# Reviewing changes to an antibody Fv against a Jwalphavirus Rap1a immunity protein domain

A glutamate sat at the heart of this site, where a helix gave way to a loop carrying a phenylalanine and an arginine. The target was the Rap1a immunity protein domain-containing protein of Jwalphavirus jwalpha, possibly just one domain of it.

Target sequence: MKTIIIALGLLFAANTLAAENTHKDAMQACIVQGEYASTLQQLRQKHSTMSLGVALEVIDGEFRGPKGQKKMLYATAEYVFSYGRWADHEDVSNAVLAYCIRGSNAGLKNQGTK

Starting Fv: VH: QVQLQESGPGLVKPSETLSLTCTVSGGSVSSSGVSWGWIRQPPGKGLEWIGSIYQGGVTLYNPSLKSRVTISVDTSKNQFSLKMNSMTAADTAVYYCAREDLLRDRNDGDRRIFVFLYWGQGTLVTVSS VL: QSALTQPPSVSGAPGQRVAISCTGSSAYTLAGSYVHWYQQLPRTAPKLLIYGSDNRLSGVPDRFSGSQSGTSASLVITGLQPEDEADYFCQSFVIVGLYSVFGTGTKVTVL

Predicted structure:
Amino acid sequence: MKTIIIALGLLFAANTLAAENTHKDAMQACIVQGEYASTLQQLRQKHSTMSLGVALEVIDGEFRGPKGQKKMLYATAEYVFSYGRWADHEDVSNAVLAYCIRGSNAGLKNQGTK
Amino acid sequence: QVQLQESGPGLVKPSETLSLTCTVSGGSVSSSGVSWGWIRQPPGKGLEWIGSIYQGGVTLYNPSLKSRVTISVDTSKNQFSLKMNSMTAADTAVYYCAREDLLRDRNDGDRRIFVFLYWGQGTLVTVSS
Amino acid sequence: QSALTQPPSVSGAPGQRVAISCTGSSAYTLAGSYVHWYQQLPRTAPKLLIYGSDNRLSGVPDRFSGSQSGTSASLVITGLQPEDEADYFCQSFVIVGLYSVFGTGTKVTVL
């Protein structure tokens, strides 16, 4: 979990800092990761057969964007599945958001963040 | 080769439940690497995705419909089905079943892309009030 | 609300070029999802033309091409033929919410 969270934050910062509004884009992308995490946890609670493998298959078949952002989706999915199936989906989402933001701030700080 | 055929009632009364079945031939409903979907189209209007079922029975649904939709698979009959509760006149549409296949991306040969490749002919469902 | 907006109609004379836009919402910021294009002739099922933004399905004439940049995608028909008169739909997937969405549809008229 800790390694995945650190990698998620560093990976996101590297991939999104190509954007012109780095702090605003980082915040928005972290919000989106948190929303994805909530959706995935709720789906997992509805289907006992929902697995990390199914989540990764959907990402592979549906995600077009940069490979770095794809790796972020993988990391978020892996993080969700590190929680118990019945963990509250809002708690999982808030944890993803918090770690994503913390990693983005560290990455932006290392690059002379404004 | 793979063929899909919708079957079910053409007329449903308001508040009743629609049940449609898609029969798969030339392939198996249990095939890996595909998903099975339902899409509808009100007369003269656009396409609306209802939901899809993936291997292992995981369903994804249109957020606006998910409270009244169930998609399921019957492997013994090589079929998948749509159940939609609480039908109204706004649900009058042609209903299509379809299969999503994984096709190779020529820009990145390691990627496979889900896309609705095979479609049924469609069946009109009218909700009479 | 549909996440993919298309012009309601476009028209051209035979031999001309038409383009159909498909514009997404901010949901594409994370997802960068593929866009697919379908042709629908009257009273028939949709038929796949372009998948994964720019991959032409086998058997589709090379006068059809697709592209995608940012939250927008385009289908271009060059050398417009009378048989191209149809409805055209884009389609994509919203990864955040795990759902598929079709565009609003575009009627192509051949003059």

Every verdict on binding came from a prediction about the interface, and the structures too were computed rather than measured. Heavy- and light-chain residues carry the prefixes H: and L:, target residues carry none, and numbering is sequential along each chain. Each variant was compared with the template, the best design up to that point.

## L:I95L

L:I95L, in CDR-L3, came out far behind the starting design in the prediction. L:Ile95 had rested against Phe63 and Leu73, but with leucine the model found no reliable placement for the Fv. Moving a methyl branch preserved hydrophobicity, and the contacts did not explain so large a loss.

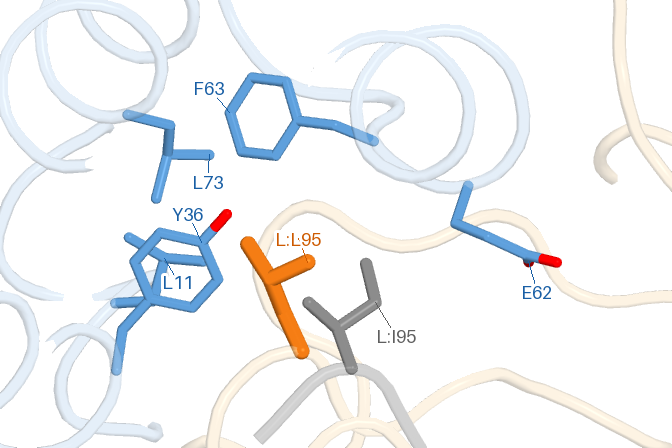
L:I95L near Tyr36, Phe63 and Leu73, with the old side chain gray, the new one orange and target residues blue. These views use one predicted model apiece and draw its polar contacts as dashes; only those that persist from model to model count as bonds in the text.

## L:I95V

Predicted binding was also much weaker with L:I95V, and the complex was again uncertain. Valine kept isoleucine's branching but lost a carbon, so the starting interface may have been too marginal to absorb even small changes beside Phe63 and Leu73.

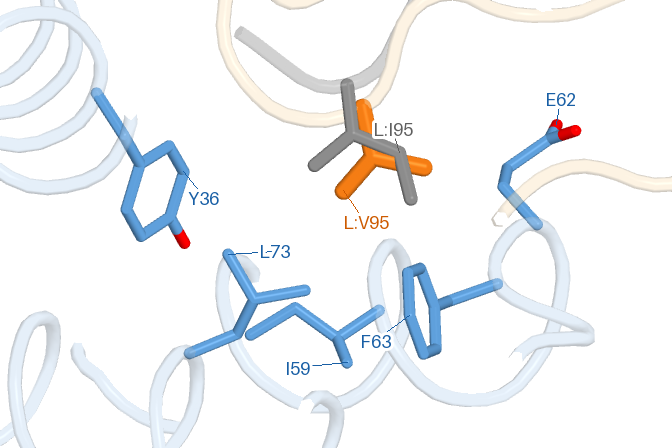
L:I95V with Tyr36, Phe63 and Leu73.

## L:Y34L

Computed binding went down sharply with L:Y34L in CDR-L1. The tyrosine had lain along Glu62, Phe63 and Arg64, and no dependable arrangement emerged without it. Leucine probably could not replace the ring's broad face.

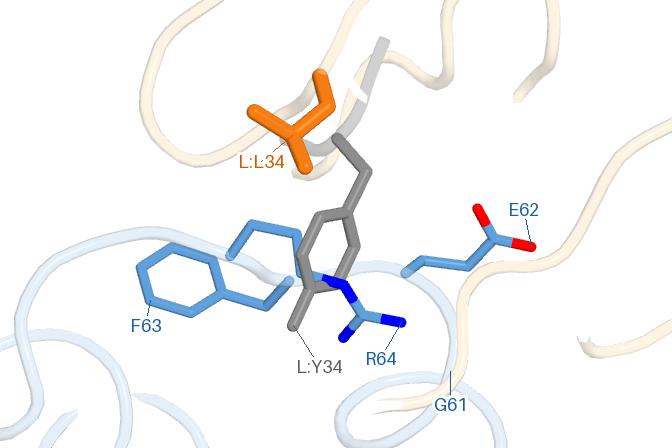
L:Y34L beside Gly61, Glu62, Phe63 and Arg64.

## L:F93L

L:F93L, in CDR-L3, was far less likely to bind, by the model. The phenylalanine had contacted the target's Val58 and Glu62, whereas the variant could not be placed with confidence. The smaller side chain may have left that surface poorly covered.

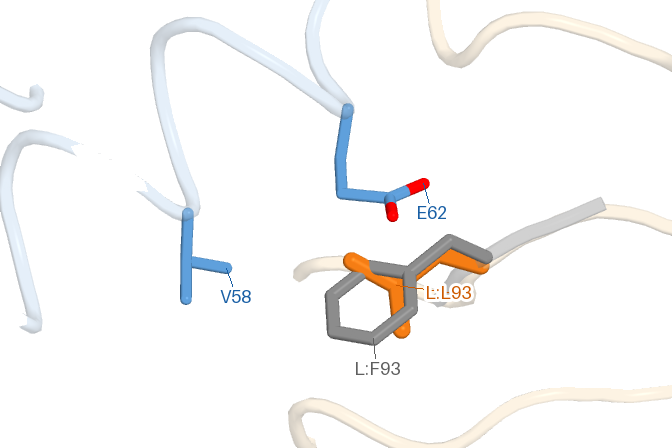
L:F93L with the target's Val58 and Glu62.

## H:R111S+L:I95L

H:R111S+L:I95L came out ahead in the prediction and became the template. In CDR-H3, H:Arg111 had hydrogen-bonded to the Arg64 backbone but lay near the like charge of Lys70; serine made no lasting contact. L:Leu95 kept Phe63 and Leu73 and added Tyr36. Elsewhere, L:Ser33 and L:Phe93 reached Phe63 and H:Val58 reached Val54, while L:Gly32 lost its backbone bond to Gly65.

Only the serine distinguished this variant from L:I95L alone, suggesting that relief of charge repulsion outweighed the lost arginine bond. Whether leucine itself helped remained unknown.

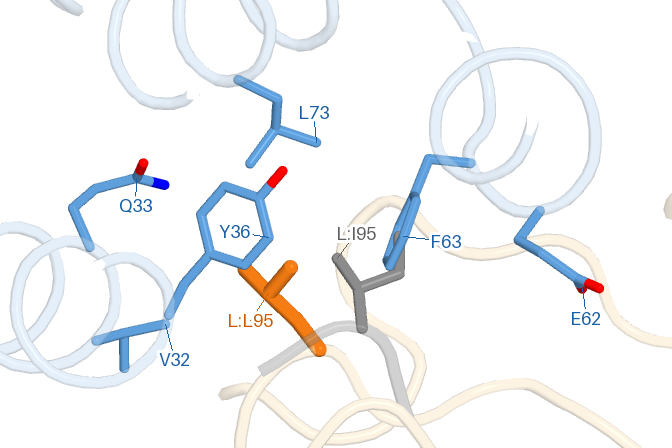
L:I95L in the paired variant, with Tyr36, Phe63 and Leu73.

## H:Y61L

H:Y61L, in CDR-H2, was predicted to strengthen binding and was carried forward. Tyrosine and leucine both only grazed Lys46, so the contacts left the gain unexplained.

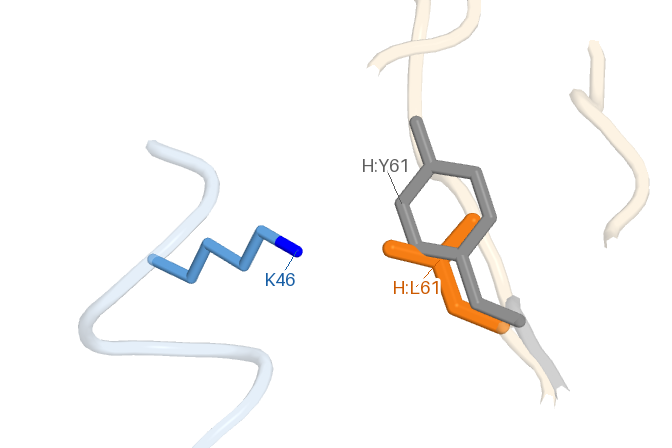
H:Y61L next to Lys46.

## L:S53D+L:V96H

With L:S53D+L:V96H, computed binding went down steeply and no trustworthy complex emerged. L:Ser53 in CDR-L2 had hydrogen-bonded to Arg64, and L:Val96 in CDR-L3 had sat against Val32 and Glu35. The larger, more polar histidine may have fitted that helix badly, but neither change was tried alone.

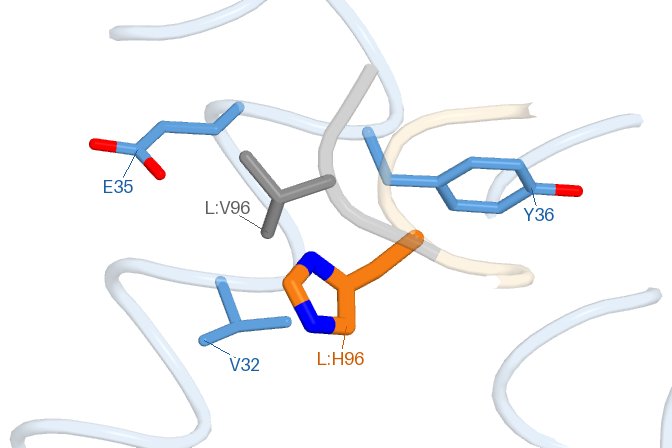
L:V96H laid onto the template's pose, with Val32, Glu35 and Tyr36.

## L:S33G

L:S33G left predicted binding about the same and was not adopted. This CDR-L1 serine had leaned on Phe63, while glycine only brushed Glu62, Phe63 and Arg64. The serine side chain apparently contributed little.

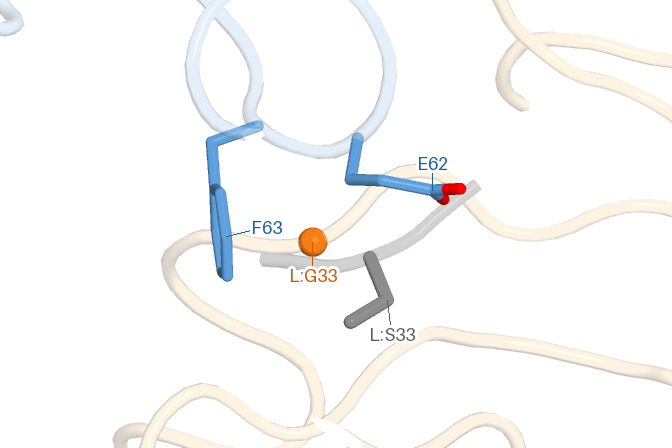
L:S33G beside Glu62 and Phe63.

## H:I113Q+L:Y28S

By the model, H:I113Q+L:Y28S was much less likely to bind, and its placement was uncertain. H:Ile113 in CDR-H3 had scarcely reached Gly61, whereas L:Tyr28 in CDR-L1 had covered Gln28 and Val32 and hydrogen-bonded to Gln28. Losing the tyrosine was a plausible cause, although the two effects could not be separated.

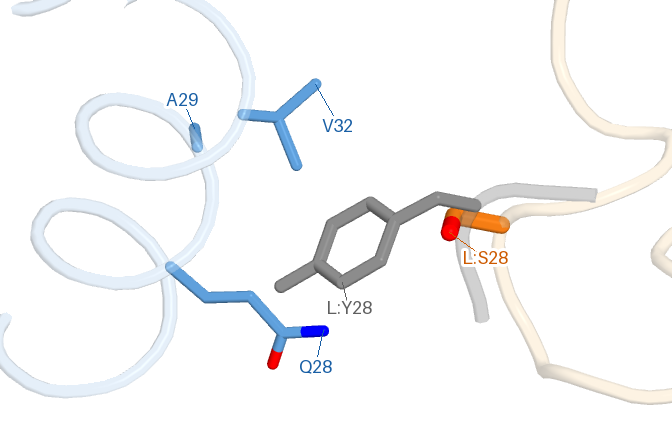
L:Y28S with Gln28, Ala29 and Val32.

## L:S100K

Computed binding went up with L:S100K, which joined the template. The CDR-L3 serine had made no persistent contact, but lysine formed a salt bridge with Glu62, while H:Phe114 lost its contact with that residue. Since Glu62 also lay close to H:Glu100, a positive charge probably suited this acidic neighborhood.

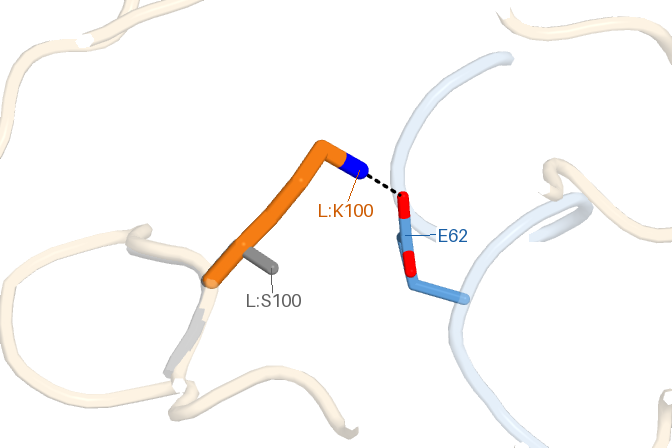
L:S100K with Glu62.

## L:A31P

L:A31P, in CDR-L1, came out about level in the prediction, and the template stayed. Neither alanine nor proline engaged the target consistently, and the loop seemed to tolerate the stiffer backbone.

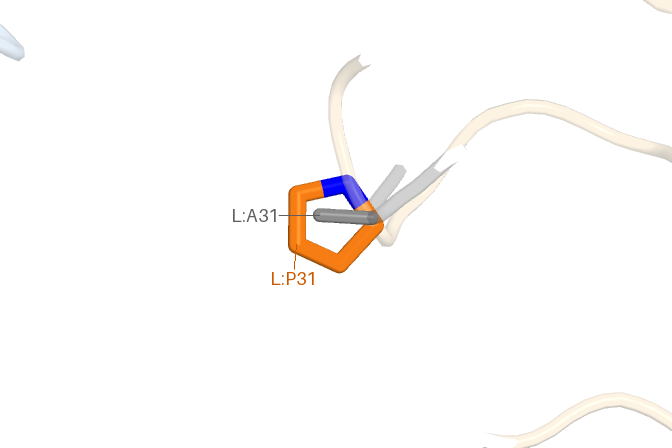
L:A31P, with no target residue near enough to draw.

## H:V58L

H:V58L, in CDR-H2, was predicted to weaken binding. Valine had fitted against His47, Met50 and Val54. Leucine lost Val54, and neighboring H:Thr59 lost a hydrogen bond to His47, as though the longer side chain had nudged the loop out of position.

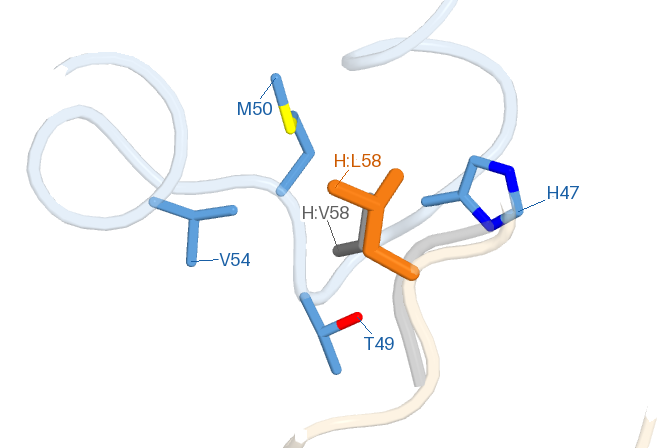
H:V58L among His47, Thr49, Met50 and Val54.

## L:A31R+L:L95V

Predicted binding was essentially unchanged by L:A31R+L:L95V, so neither change was kept. The arginine only skimmed Phe63 and Gln69, valine retained Tyr36, Phe63 and Leu73, and framework residue L:Gln68 lost contact with Arg64. Valine here had been very costly in the starting design, so its effect apparently depended on the surrounding sequence, possibly including the new arginine.

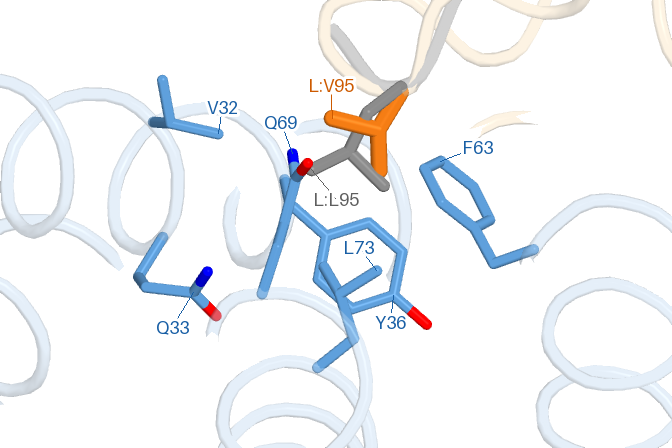
L:L95V with Tyr36, Phe63 and Leu73.

## L:L98E

L:L98E, in CDR-L3, came out far behind in the prediction. Glutamate preserved leucine's contacts with Tyr36 and Thr39 and even added hydrogen bonds to Thr39 and the Leu40 backbone. Those bonds probably could not repay the cost of drawing a charge out of water onto a largely nonpolar surface.

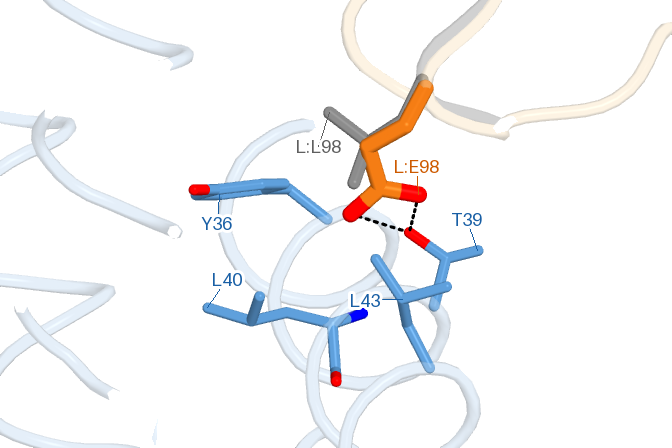
L:L98E beside Tyr36, Thr39, Leu40 and Leu43.

## L:F93Y

Predicted binding was weaker with L:F93Y. The ring still met the target's Val58, Glu62 and Phe63, while H:Val58 traded Val54 for Leu43. The added hydroxyl may have been awkward to accommodate, shifting the Fv a little.

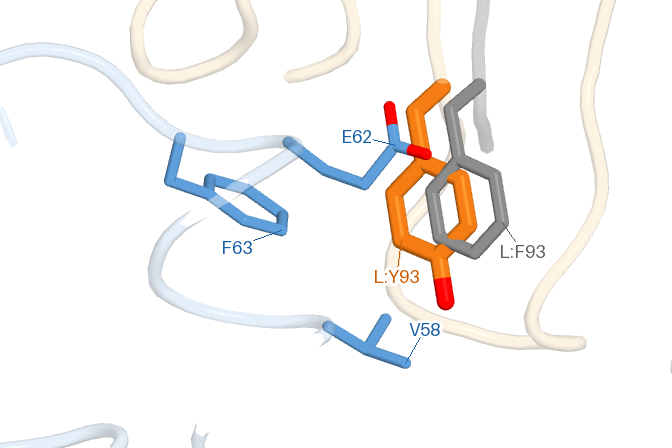
L:F93Y with the target's Val58, Glu62 and Phe63.

## L:F93L on the updated template

Tried in this newer background, L:F93L again sent computed binding far down. Leucine kept Glu62 and Phe63 but no longer reached the target's Val58. Together with the tyrosine result, this suggested a need for the full ring without a polar tip.

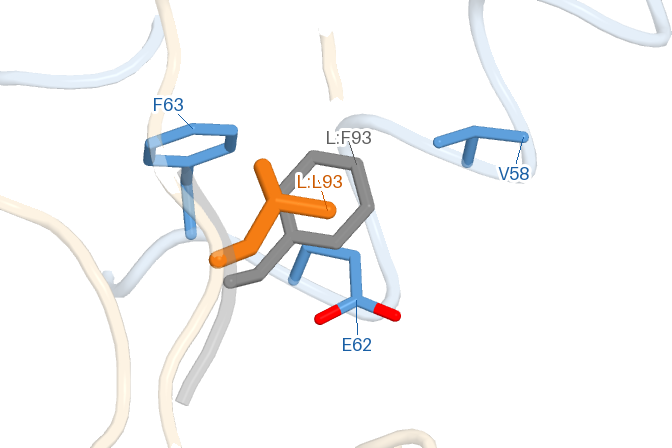
L:F93L with the target's Val58, Glu62 and Phe63.

## H:Y61L+H:R111S+L:I95L+L:S100K

The best design carried H:Y61L+H:R111S+L:I95L+L:S100K. Its predicted binding was far stronger than that of the start, and its interface was modelled with confidence.

Final Fv: VH: QVQLQESGPGLVKPSETLSLTCTVSGGSVSSSGVSWGWIRQPPGKGLEWIGSIYQGGVTLLNPSLKSRVTISVDTSKNQFSLKMNSMTAADTAVYYCAREDLLRDRNDGDSRIFVFLYWGQGTLVTVSS VL: QSALTQPPSVSGAPGQRVAISCTGSSAYTLAGSYVHWYQQLPRTAPKLLIYGSDNRLSGVPDRFSGSQSGTSASLVITGLQPEDEADYFCQSFVLVGLYKVFGTGTKVTVL

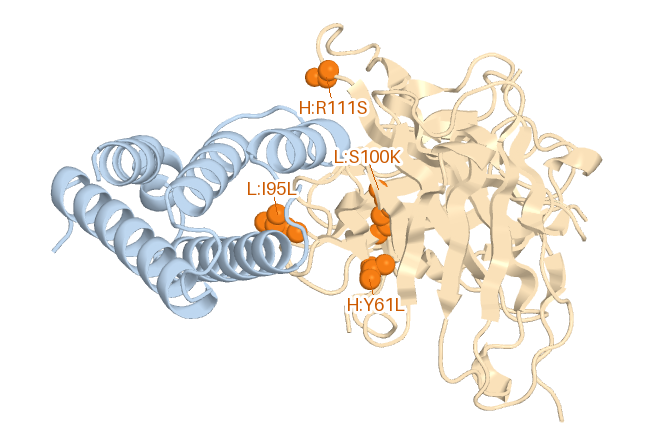
The final complex, with the target pale blue, the binder pale orange and side chains that differ from the start as orange spheres.

## What the target wanted

The predictions favored aromatic cover around Glu62 and Phe63, supplied by L:Tyr34 and L:Phe93, with L:Lys100 answering the glutamate's charge. They also favored nonpolar side chains along the helix bearing Val32, Tyr36 and Thr39: L:Leu98, L:Leu95 (or valine, in a suitable background) and probably L:Val96. The ring of L:Tyr28 probably helped there too, although it and L:Val96 were each changed only as part of a pair.

On the heavy chain, the model preferred compact H:Val58 against His47, Met50 and Val54, neutral H:Ser111 over an arginine near Lys70, and H:Leu61 for reasons unseen. H:Tyr54, H:Leu60 and H:Phe114 also lined the interface but were never varied, while L:Ala31 and L:Ser33 tolerated the changes tried.

The predictions argued against replacing the central rings with leucine, adding a hydroxyl to L:Phe93, lengthening H:Val58, or putting an acid in place of L:Leu98, even when that brought extra hydrogen bonds.